# Reading a nanobody interface on a bacterial dehydratase

The starting design is a 119-residue nanobody that sits against a putative bacterial pterin-4-alpha-carbinolamine dehydratase.

Target sequence: MGTGTHQPLTSQRCEACRRDSPRVTADEVSALKPQIPGWELLERDGVDRLEREYKFRDFASALAFTNRIGELAEGEGHHPRVVTEWGKVGVAWWTHKIRGLHRNDFIMAAKTDEIADQLYP

Starting nanobody: QVQLAETGGGLVQPGGARTLSCAASESNIRFNTMGWYRQAPGKPRELVAEINFFGLTFYGDSLKGRFTISRDNAANTVNLQMNNLAPEDTALYYCNARLIRDDEHTDYWGQGTQVTVSS

Folding the sequences together gives this model.
Amino acid sequence: MGTGTHQPLTSQRCEACRRDSPRVTADEVSALKPQIPGWELLERDGVDRLEREYKFRDFASALAFTNRIGELAEGEGHHPRVVTEWGKVGVAWWTHKIRGLHRNDFIMAAKTDEIADQLYP
Amino acid sequence: QVQLAETGGGLVQPGGARTLSCAASESNIRFNTMGWYRQAPGKPRELVAEINFFGLTFYGDSLKGRFTISRDNAANTVNLQMNNLAPEDTALYYCNARLIRDDEHTDYWGQGTQVTVSS
């Protein structure tokens, strides 16, 4: 049962991922990336991942955003790397089991953007 | 054995309001998310709203801020307040609760409650 409907990423849910689940293809990236234009797809240590840095007024705002990302992650059962500093938060999504990118990572990136927009428009 | 009981469906006039309610039979289960999906004839089931255990919400694209979801974790209930209903909101509305344990996703679904918006 895939996500055969074409809905915005923020309306989709993470699915269970196994070690043998396929990574996203180049065609899939091309279709999905436009929904998360502020995210950079890059490689670190042989693993493709999605990264974005968000700017905030102070540490309190950055920490509040960090906590909201944590709540999102617990709700979807998929977890990011988050680096919180005064005035900024770096967020990275990838799927550890496949050492790369899954559709789940794009879903989470889009939901991360939505949280940022709602919290600090 | 989890069962979801939906209430609140029925006939409503355009511009009207309705609250859908859903209760899970097991109050001791902490669901990762609870929410509402809908399906109109000939169309795929689509997200209406979901809310996680911490209160974070996500809404379907076509709702334009007319719907509000809320959740009572202690009672394992989820409510959907629907305002300014239009004929395109006519559908069978399904309650969903999702449990995630060790990367396994289990979805529970209600039988659905019909909402019909007629002129």

Numbering is sequential along each chain, with no antibody scheme applied. All structures here are computer models, and every effect on binding is predicted from them rather than measured.

The nanobody surrounds the target's loop residue Arg13 with Thr33, Tyr37, Glu50, Asn96, Arg98 and Asp107. Its CDR2 lays Phe54, Leu56 and Phe58 across a helical surface that includes target Glu71, Leu72, Lys111 and Ile115. CDR3 reaches target Cys14 to Ala16, Glu76, Gly77 and Lys97. Each candidate is made from the running best and compared with it.

## 1. Positions 52, 56 and 98

Problem: What happens when three tyrosines enter together, as N52Y, L56Y and R98Y?

Solution: Predicted binding is greatly reduced. Originally, binder Asn52 hydrogen-bonds to the backbone of target Glu71, Leu56 rests on target Leu72 and Ile115, and Arg98 lies against target Arg13. The candidate has no reliable placement, so no single substitution can be blamed.

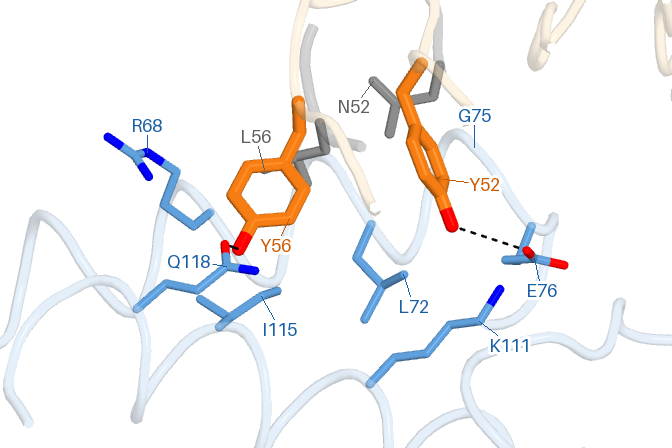
L56Y and N52Y near target Leu72, Glu76 and Ile115, with old side chains gray, new ones orange and target residues blue. The close-ups each come from a single predicted structure, whose polar contacts are dashed; the text goes by what most predictions agree on, which may be fewer bonds.

## 2. Position 105

Problem: What does H105I do in CDR3?

Solution: It ranks far better and becomes the running best. Histidine packs against target Glu15 and Ala16 and hydrogen-bonds to the Cys14 backbone. Isoleucine keeps only the packing. The bond is evidently dispensable, and a nonpolar side chain may be cheaper to bury here, though the contacts alone do not explain so large a gain.

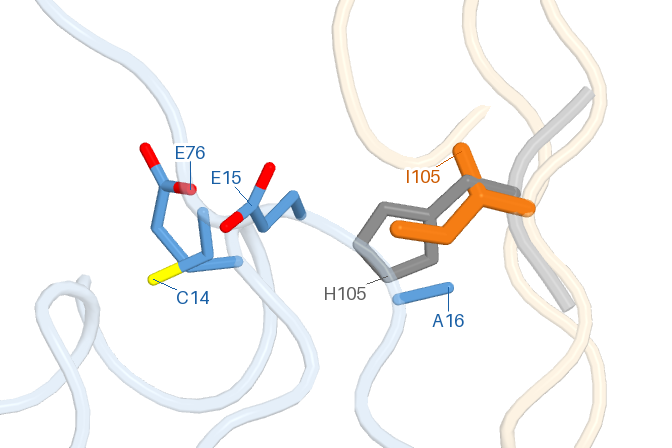
H105I beside target Cys14, Glu15 and Ala16.

## 3. Positions 33, 53 and 59

Problem: How do T33L, F53I and Y59G fare together?

Solution: The candidate ranks worse. Leu33 in CDR1 packs on target Arg13, which threonine only grazes in the running best. In CDR2, position 53 has no lasting contact either way, and position 59 stays marginal. Binder Lys64 gains a salt bridge to target Glu114, but binder Asn32 and Asp61 lose their packing on target Gly75 and Pro8. The cost cannot be assigned to one substitution.

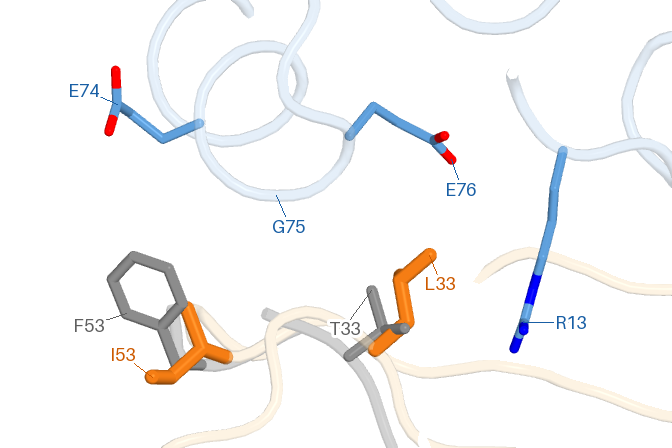
T33L and F53I with target Arg13, Glu74 and Gly75.

## 4. Position 52

Problem: What does N52Y do by itself in CDR2?

Solution: Predicted binding is improved, and Tyr52 is carried forward. Asparagine offers one hydrogen bond to the target's Glu71 backbone. Tyrosine covers target Glu71, Leu72, Gly75 and Glu76 and hydrogen-bonds to Glu76 and Lys111. The binder's neighboring backbone also gains bonds to target Glu71 and Gln118, although binder Phe54 leaves target Glu74. A ring with a polar tip seems to suit this shallow, charge-rimmed patch.

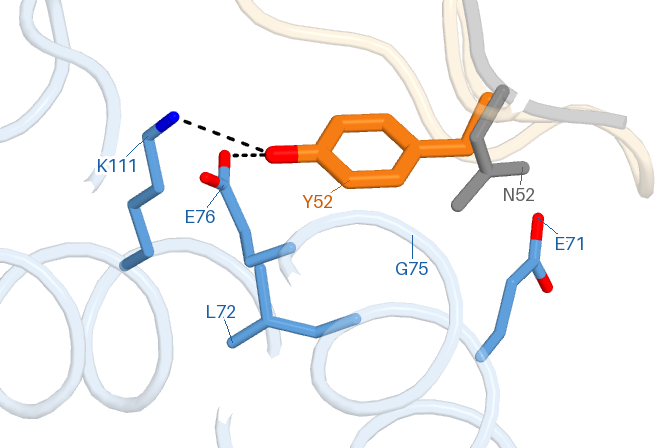
N52Y among target Glu71, Leu72, Gly75, Glu76 and Lys111.

## 5. Positions 28, 33 and 54

Problem: What follows from combining N28D, T33I and F54H?

Solution: This candidate ranks better, and all three substitutions join the running best. Ile33 turns faint contact with target Arg13 and Gly75 into packing, and binder Glu50 regains its salt bridge to Arg13. His54 rests on target Glu71 as phenylalanine does, while position 28 makes no lasting contact. Two backbone bonds to Glu71 are lost. Ile33 is a plausible contributor, but its effect is not isolated.

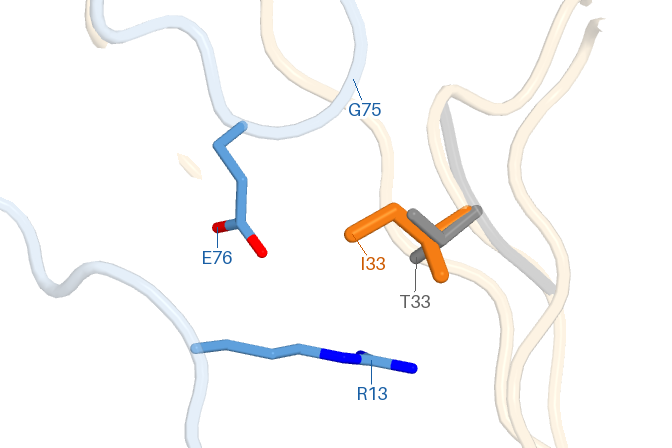
T33I beside target Arg13, Gly75 and Glu76.

## 6. Position 107

Problem: How does the interface respond to D107F in CDR3?

Solution: The substitution is expected to hurt badly. Aspartate forms a salt bridge with target Arg13, whereas phenylalanine only brushes Arg13 and Cys14. Binder Arg98 moves away from Arg13 and pairs with target Glu76, which apparently does not compensate. The negative charge may be what lets the two arginines sit together.

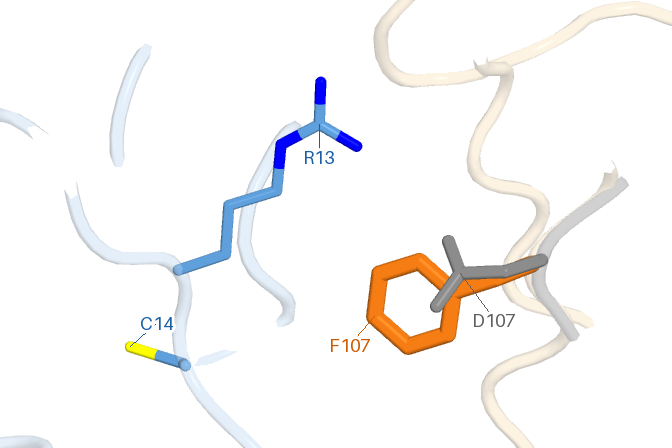
D107F next to target Arg13 and Cys14.

## 7. Position 58

Problem: What is the effect of F58S in CDR2?

Solution: Predicted binding is sharply reduced. Phenylalanine packs on target Leu72, Lys111 and Glu114, and long charged side chains like the last two offer useful nonpolar stems. Serine trades that coverage for a hydrogen bond to Glu114, and binder Tyr52 loses its bond to Lys111. Buried surface seems to be worth more here than a new polar contact.

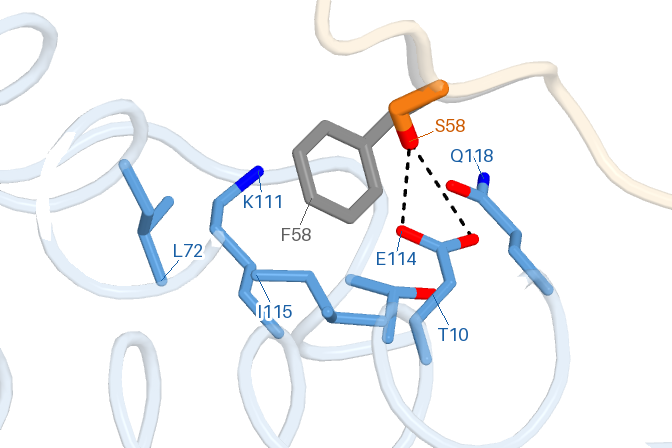
F58S facing target Leu72, Lys111 and Glu114.

## 8. Position 98

Problem: How does R98K, which keeps the positive charge, perform in CDR3?

Solution: It ranks far worse. Arginine packs against target Arg13 despite their like charges and hydrogen-bonds to the Cys14 backbone. With lysine, the model settles on no dependable pose. One inference is that arginine's flat end group can stack, while lysine brings the repulsion without that shape.

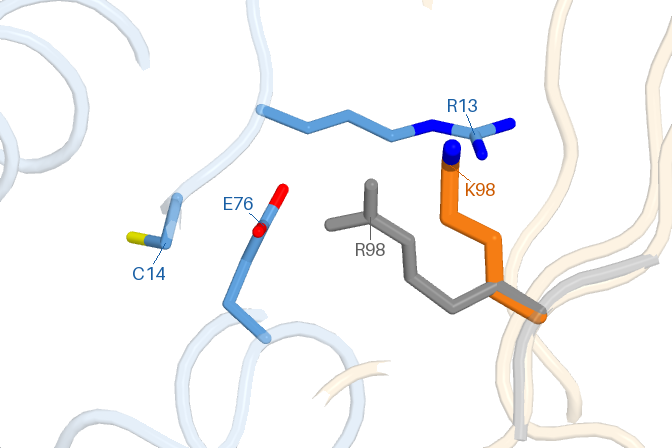
R98K, laid onto the earlier design's pose, with target Arg13, Cys14 and Glu76.

## 9. Position 107

Problem: What does the aliphatic substitution D107I do?

Solution: Predicted binding is reduced. The salt bridge to target Arg13 disappears, and isoleucine finds no steady partner. Binder Arg98 again turns to target Glu76, while binder Asp103 and Ile105 lose contact with target Lys97 and Glu15. The penalty is smaller than for phenylalanine, but both results point to a need for the carboxylate.

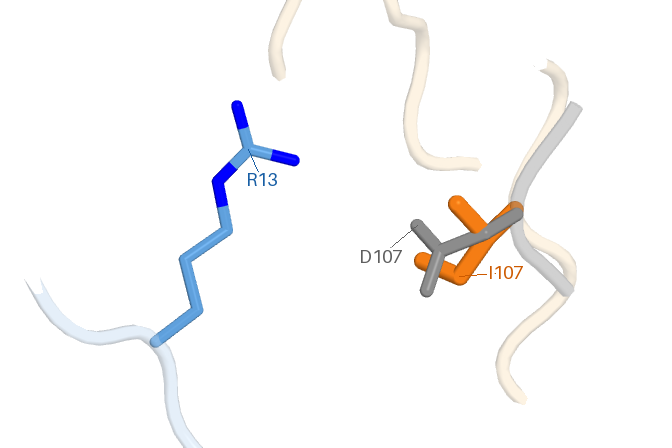
D107I near target Arg13.

## 10. Position 96

Problem: What comes of N96L in CDR3?

Solution: This substitution is expected to hurt. Leucine packs on target Arg13 where asparagine makes a hydrogen bond. Binder Tyr37 also loses its packing on Arg13, and Glu50 its salt bridge. An enclosed arginine needs polar partners, and leucine probably both removes one and disturbs the others.

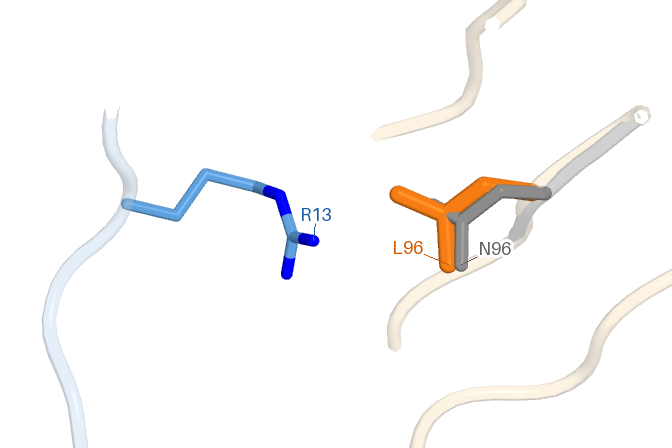
N96L beside target Arg13.

## 11. Position 32

Problem: What does N32R do in CDR1?

Solution: Predicted binding is essentially unchanged, and the running best keeps Asn32. Both residues hydrogen-bond to the backbone of target Glu74 and pack on Gly75. The added charge finds no salt bridge, and elsewhere binder Ile105 slips off target Ala16.

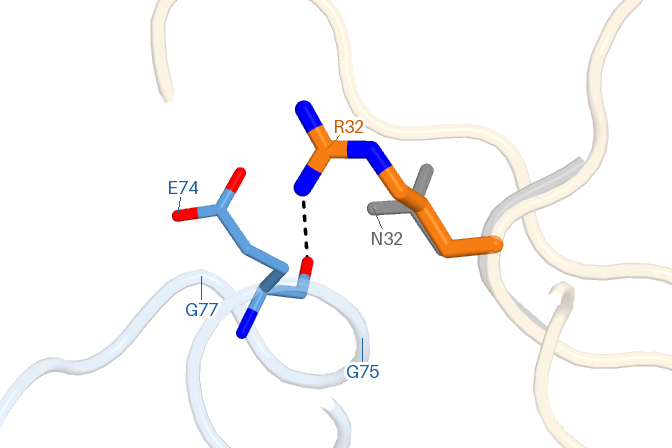
N32R with target Glu74, Gly75 and Gly77.

## 12. Positions 33, 52 and 105

Problem: What if I33T, Y52N and I105H restore three starting residues?

Solution: The candidate ranks far worse, with no trustworthy pose. It gives up the side chains that pack on target Arg13 and Gly75, the Leu72 patch, and Glu15 and Ala16. This agrees with candidates 2 and 4, and suggests that Asp28 and His54, which remain, cannot sustain the gains alone.

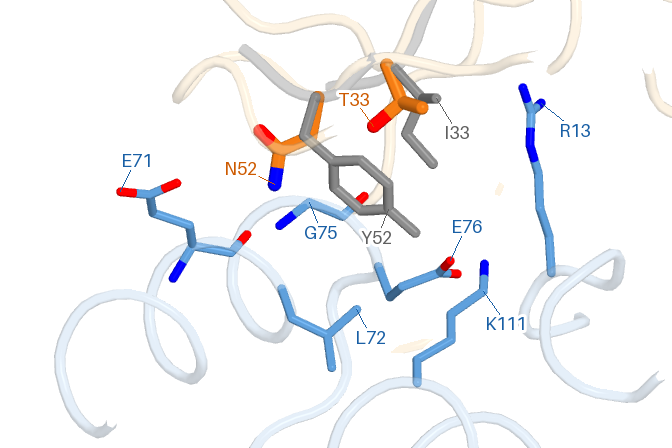
Y52N and I33T, laid onto the earlier design's pose, with target Arg13, Leu72, Gly75 and Glu76.

## 13. Positions 98, 100 and 105

Problem: How does CDR3 respond to R98Y, I100P and I105T?

Solution: Predicted binding is reduced. Tyr98 keeps the packing on target Arg13 and the bond to the Cys14 backbone, consistent with a flat group fitting there. Pro100 still meets target Glu76 and Gly77, and Thr105 still meets Glu15 and Ala16. Binder Tyr37 loses packing on Arg13, but other contacts appear, so the contacts do not clearly explain the decline.

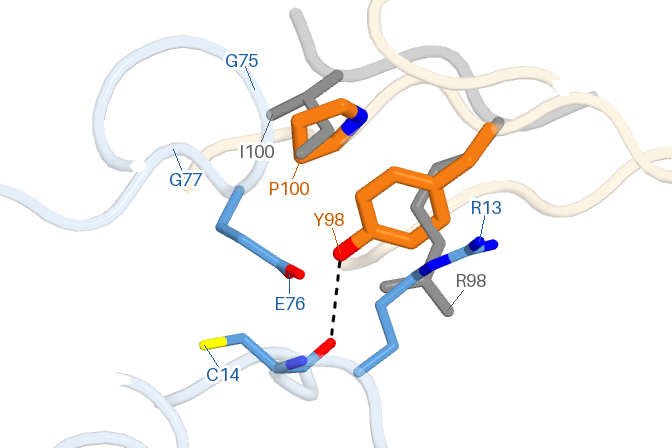
R98Y and I100P with target Arg13, Cys14, Glu76 and Gly77.

## 14. Position 52

Problem: What does Y52R do beside the target's Glu76 and Lys111?

Solution: It is expected to hurt severely. Tyrosine hydrogen-bonds to both residues while covering target Leu72 and Gly75, and the arginine candidate has no convincing placement. Arginine might attract Glu76, but it would probably repel Lys111 and cover the patch less well.

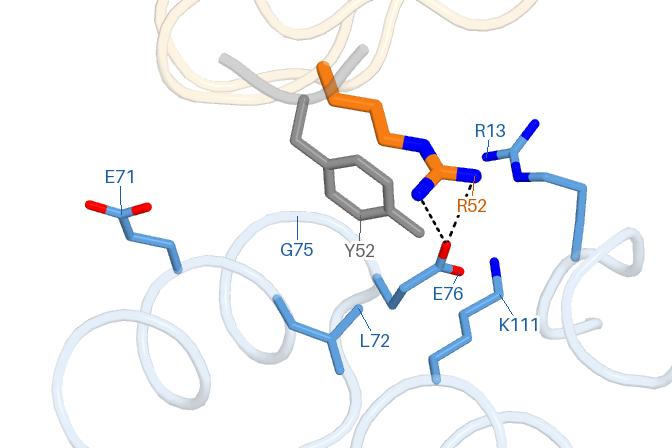
Y52R among target Leu72, Gly75, Glu76 and Lys111.

## 15. Positions 52, 58 and 103

Problem: How do Y52Q, F58A and D103E behave as a set?

Solution: They rank far worse, and the binder's position becomes uncertain. Both rings that cover target Leu72 are removed, and the acid paired with target Lys97 is lengthened. Losing the rings is the likelier cause, given the other changes at 52 and 58, but D103E is never tested alone.

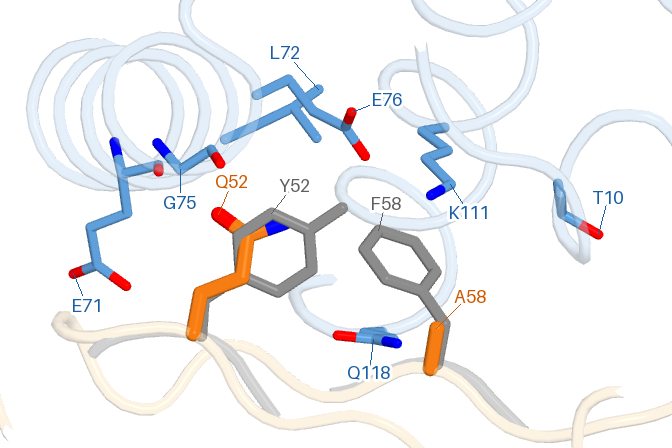
Y52Q and F58A, laid onto the earlier design's pose, with target Leu72, Glu76 and Lys111.

## 16. Position 58

Problem: What happens with the nonpolar substitution F58V?

Solution: Predicted binding is greatly reduced. Valine loses the packing on target Leu72, Lys111 and Glu114 and only skims Thr10. Hydrophobic character alone appears insufficient, since the side chain must also reach the helices.

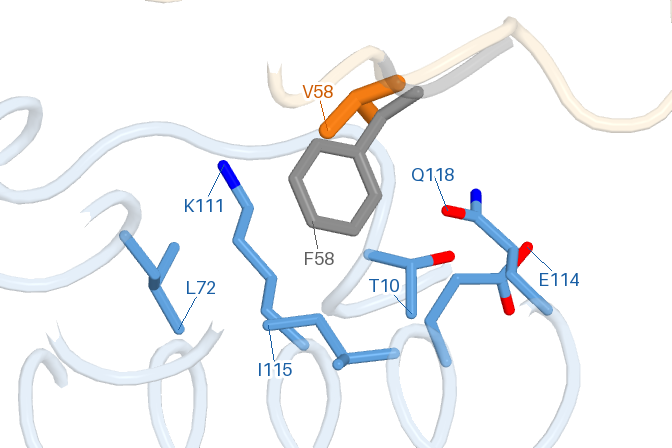
F58V with target Thr10, Leu72, Lys111 and Glu114.

## 17. Positions 52, 103 and 105

Problem: What is the joint effect of Y52F, D103L and I105W?

Solution: The combination ranks worse. Phe52 keeps the ring's packing but cannot hydrogen-bond to target Glu76 or Lys111, and Leu103 gives up the salt bridge to target Lys97. Trp105 adds contact with target Gly77, and binder Lys64 pairs with target Glu114. The lost polar bonds may outweigh these additions, though the individual effects cannot be separated.

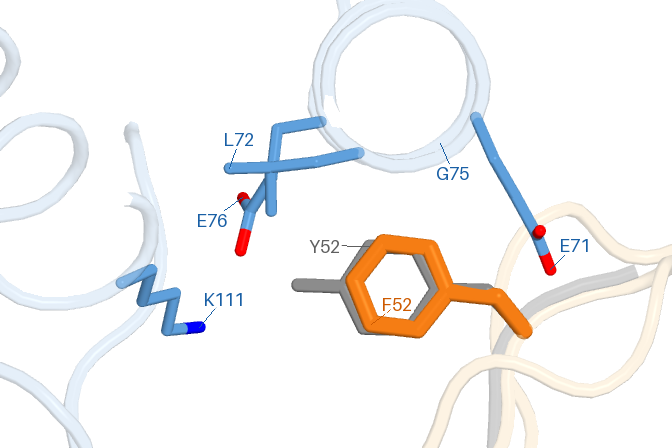
Y52F beside target Leu72, Gly75, Glu76 and Lys111.

## 18. Position 58

Problem: How does F58L compare with the running best?

Solution: Predicted binding is reduced, though less than with serine or valine. Leucine keeps the packing on target Lys111 and Glu114 but misses Leu72. The series suggests that this position rewards coverage of all three, which among the residues tried only phenylalanine provides.

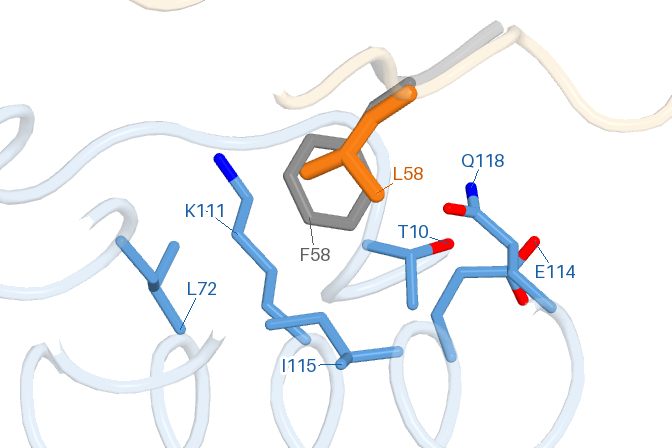
F58L facing target Leu72, Lys111 and Glu114.

## What this target wants from a binder

The overall best is candidate 5, which carries N28D, T33I, N52Y, F54H and H105I. It ranks far better than the start, and its interface is modelled with confidence.

Final nanobody: QVQLAETGGGLVQPGGARTLSCAASESDIRFNIMGWYRQAPGKPRELVAEIYFHGLTFYGDSLKGRFTISRDNAANTVNLQMNNLAPEDTALYYCNARLIRDDEITDYWGQGTQVTVSS

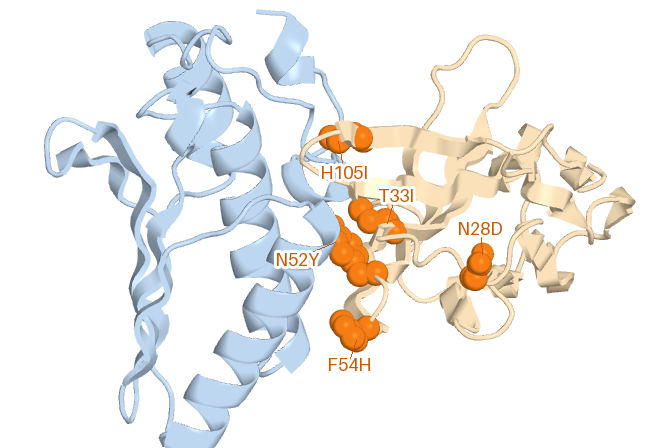
The whole final complex, with the target pale blue, the binder pale orange and side chains that differ from the start as orange spheres.

Around target Arg13, the predictions favor an acid at binder position 107, a hydrogen-bonding asparagine at 96 and arginine at 98, supported by Tyr37 and Glu50. Ile33 adds packing there, although its benefit is seen only alongside other substitutions.

On the helices, they favor two aromatic side chains. Binder Tyr52 covers target Leu72 and Gly75 while bonding to Glu76 and Lys111, and binder Phe58 spans target Leu72, Lys111 and Glu114. Against target Glu15 and Ala16, nonpolar isoleucine at 105 is strongly preferred to histidine. Binder Asp103 pairs with target Lys97, though its value is not isolated, and position 32 accepts asparagine or arginine.

The predictions argue against replacing Arg13's polar partners at 96 and 107 with hydrophobic residues, shrinking position 58, placing arginine at 52, or treating lysine as a stand-in for arginine at 98.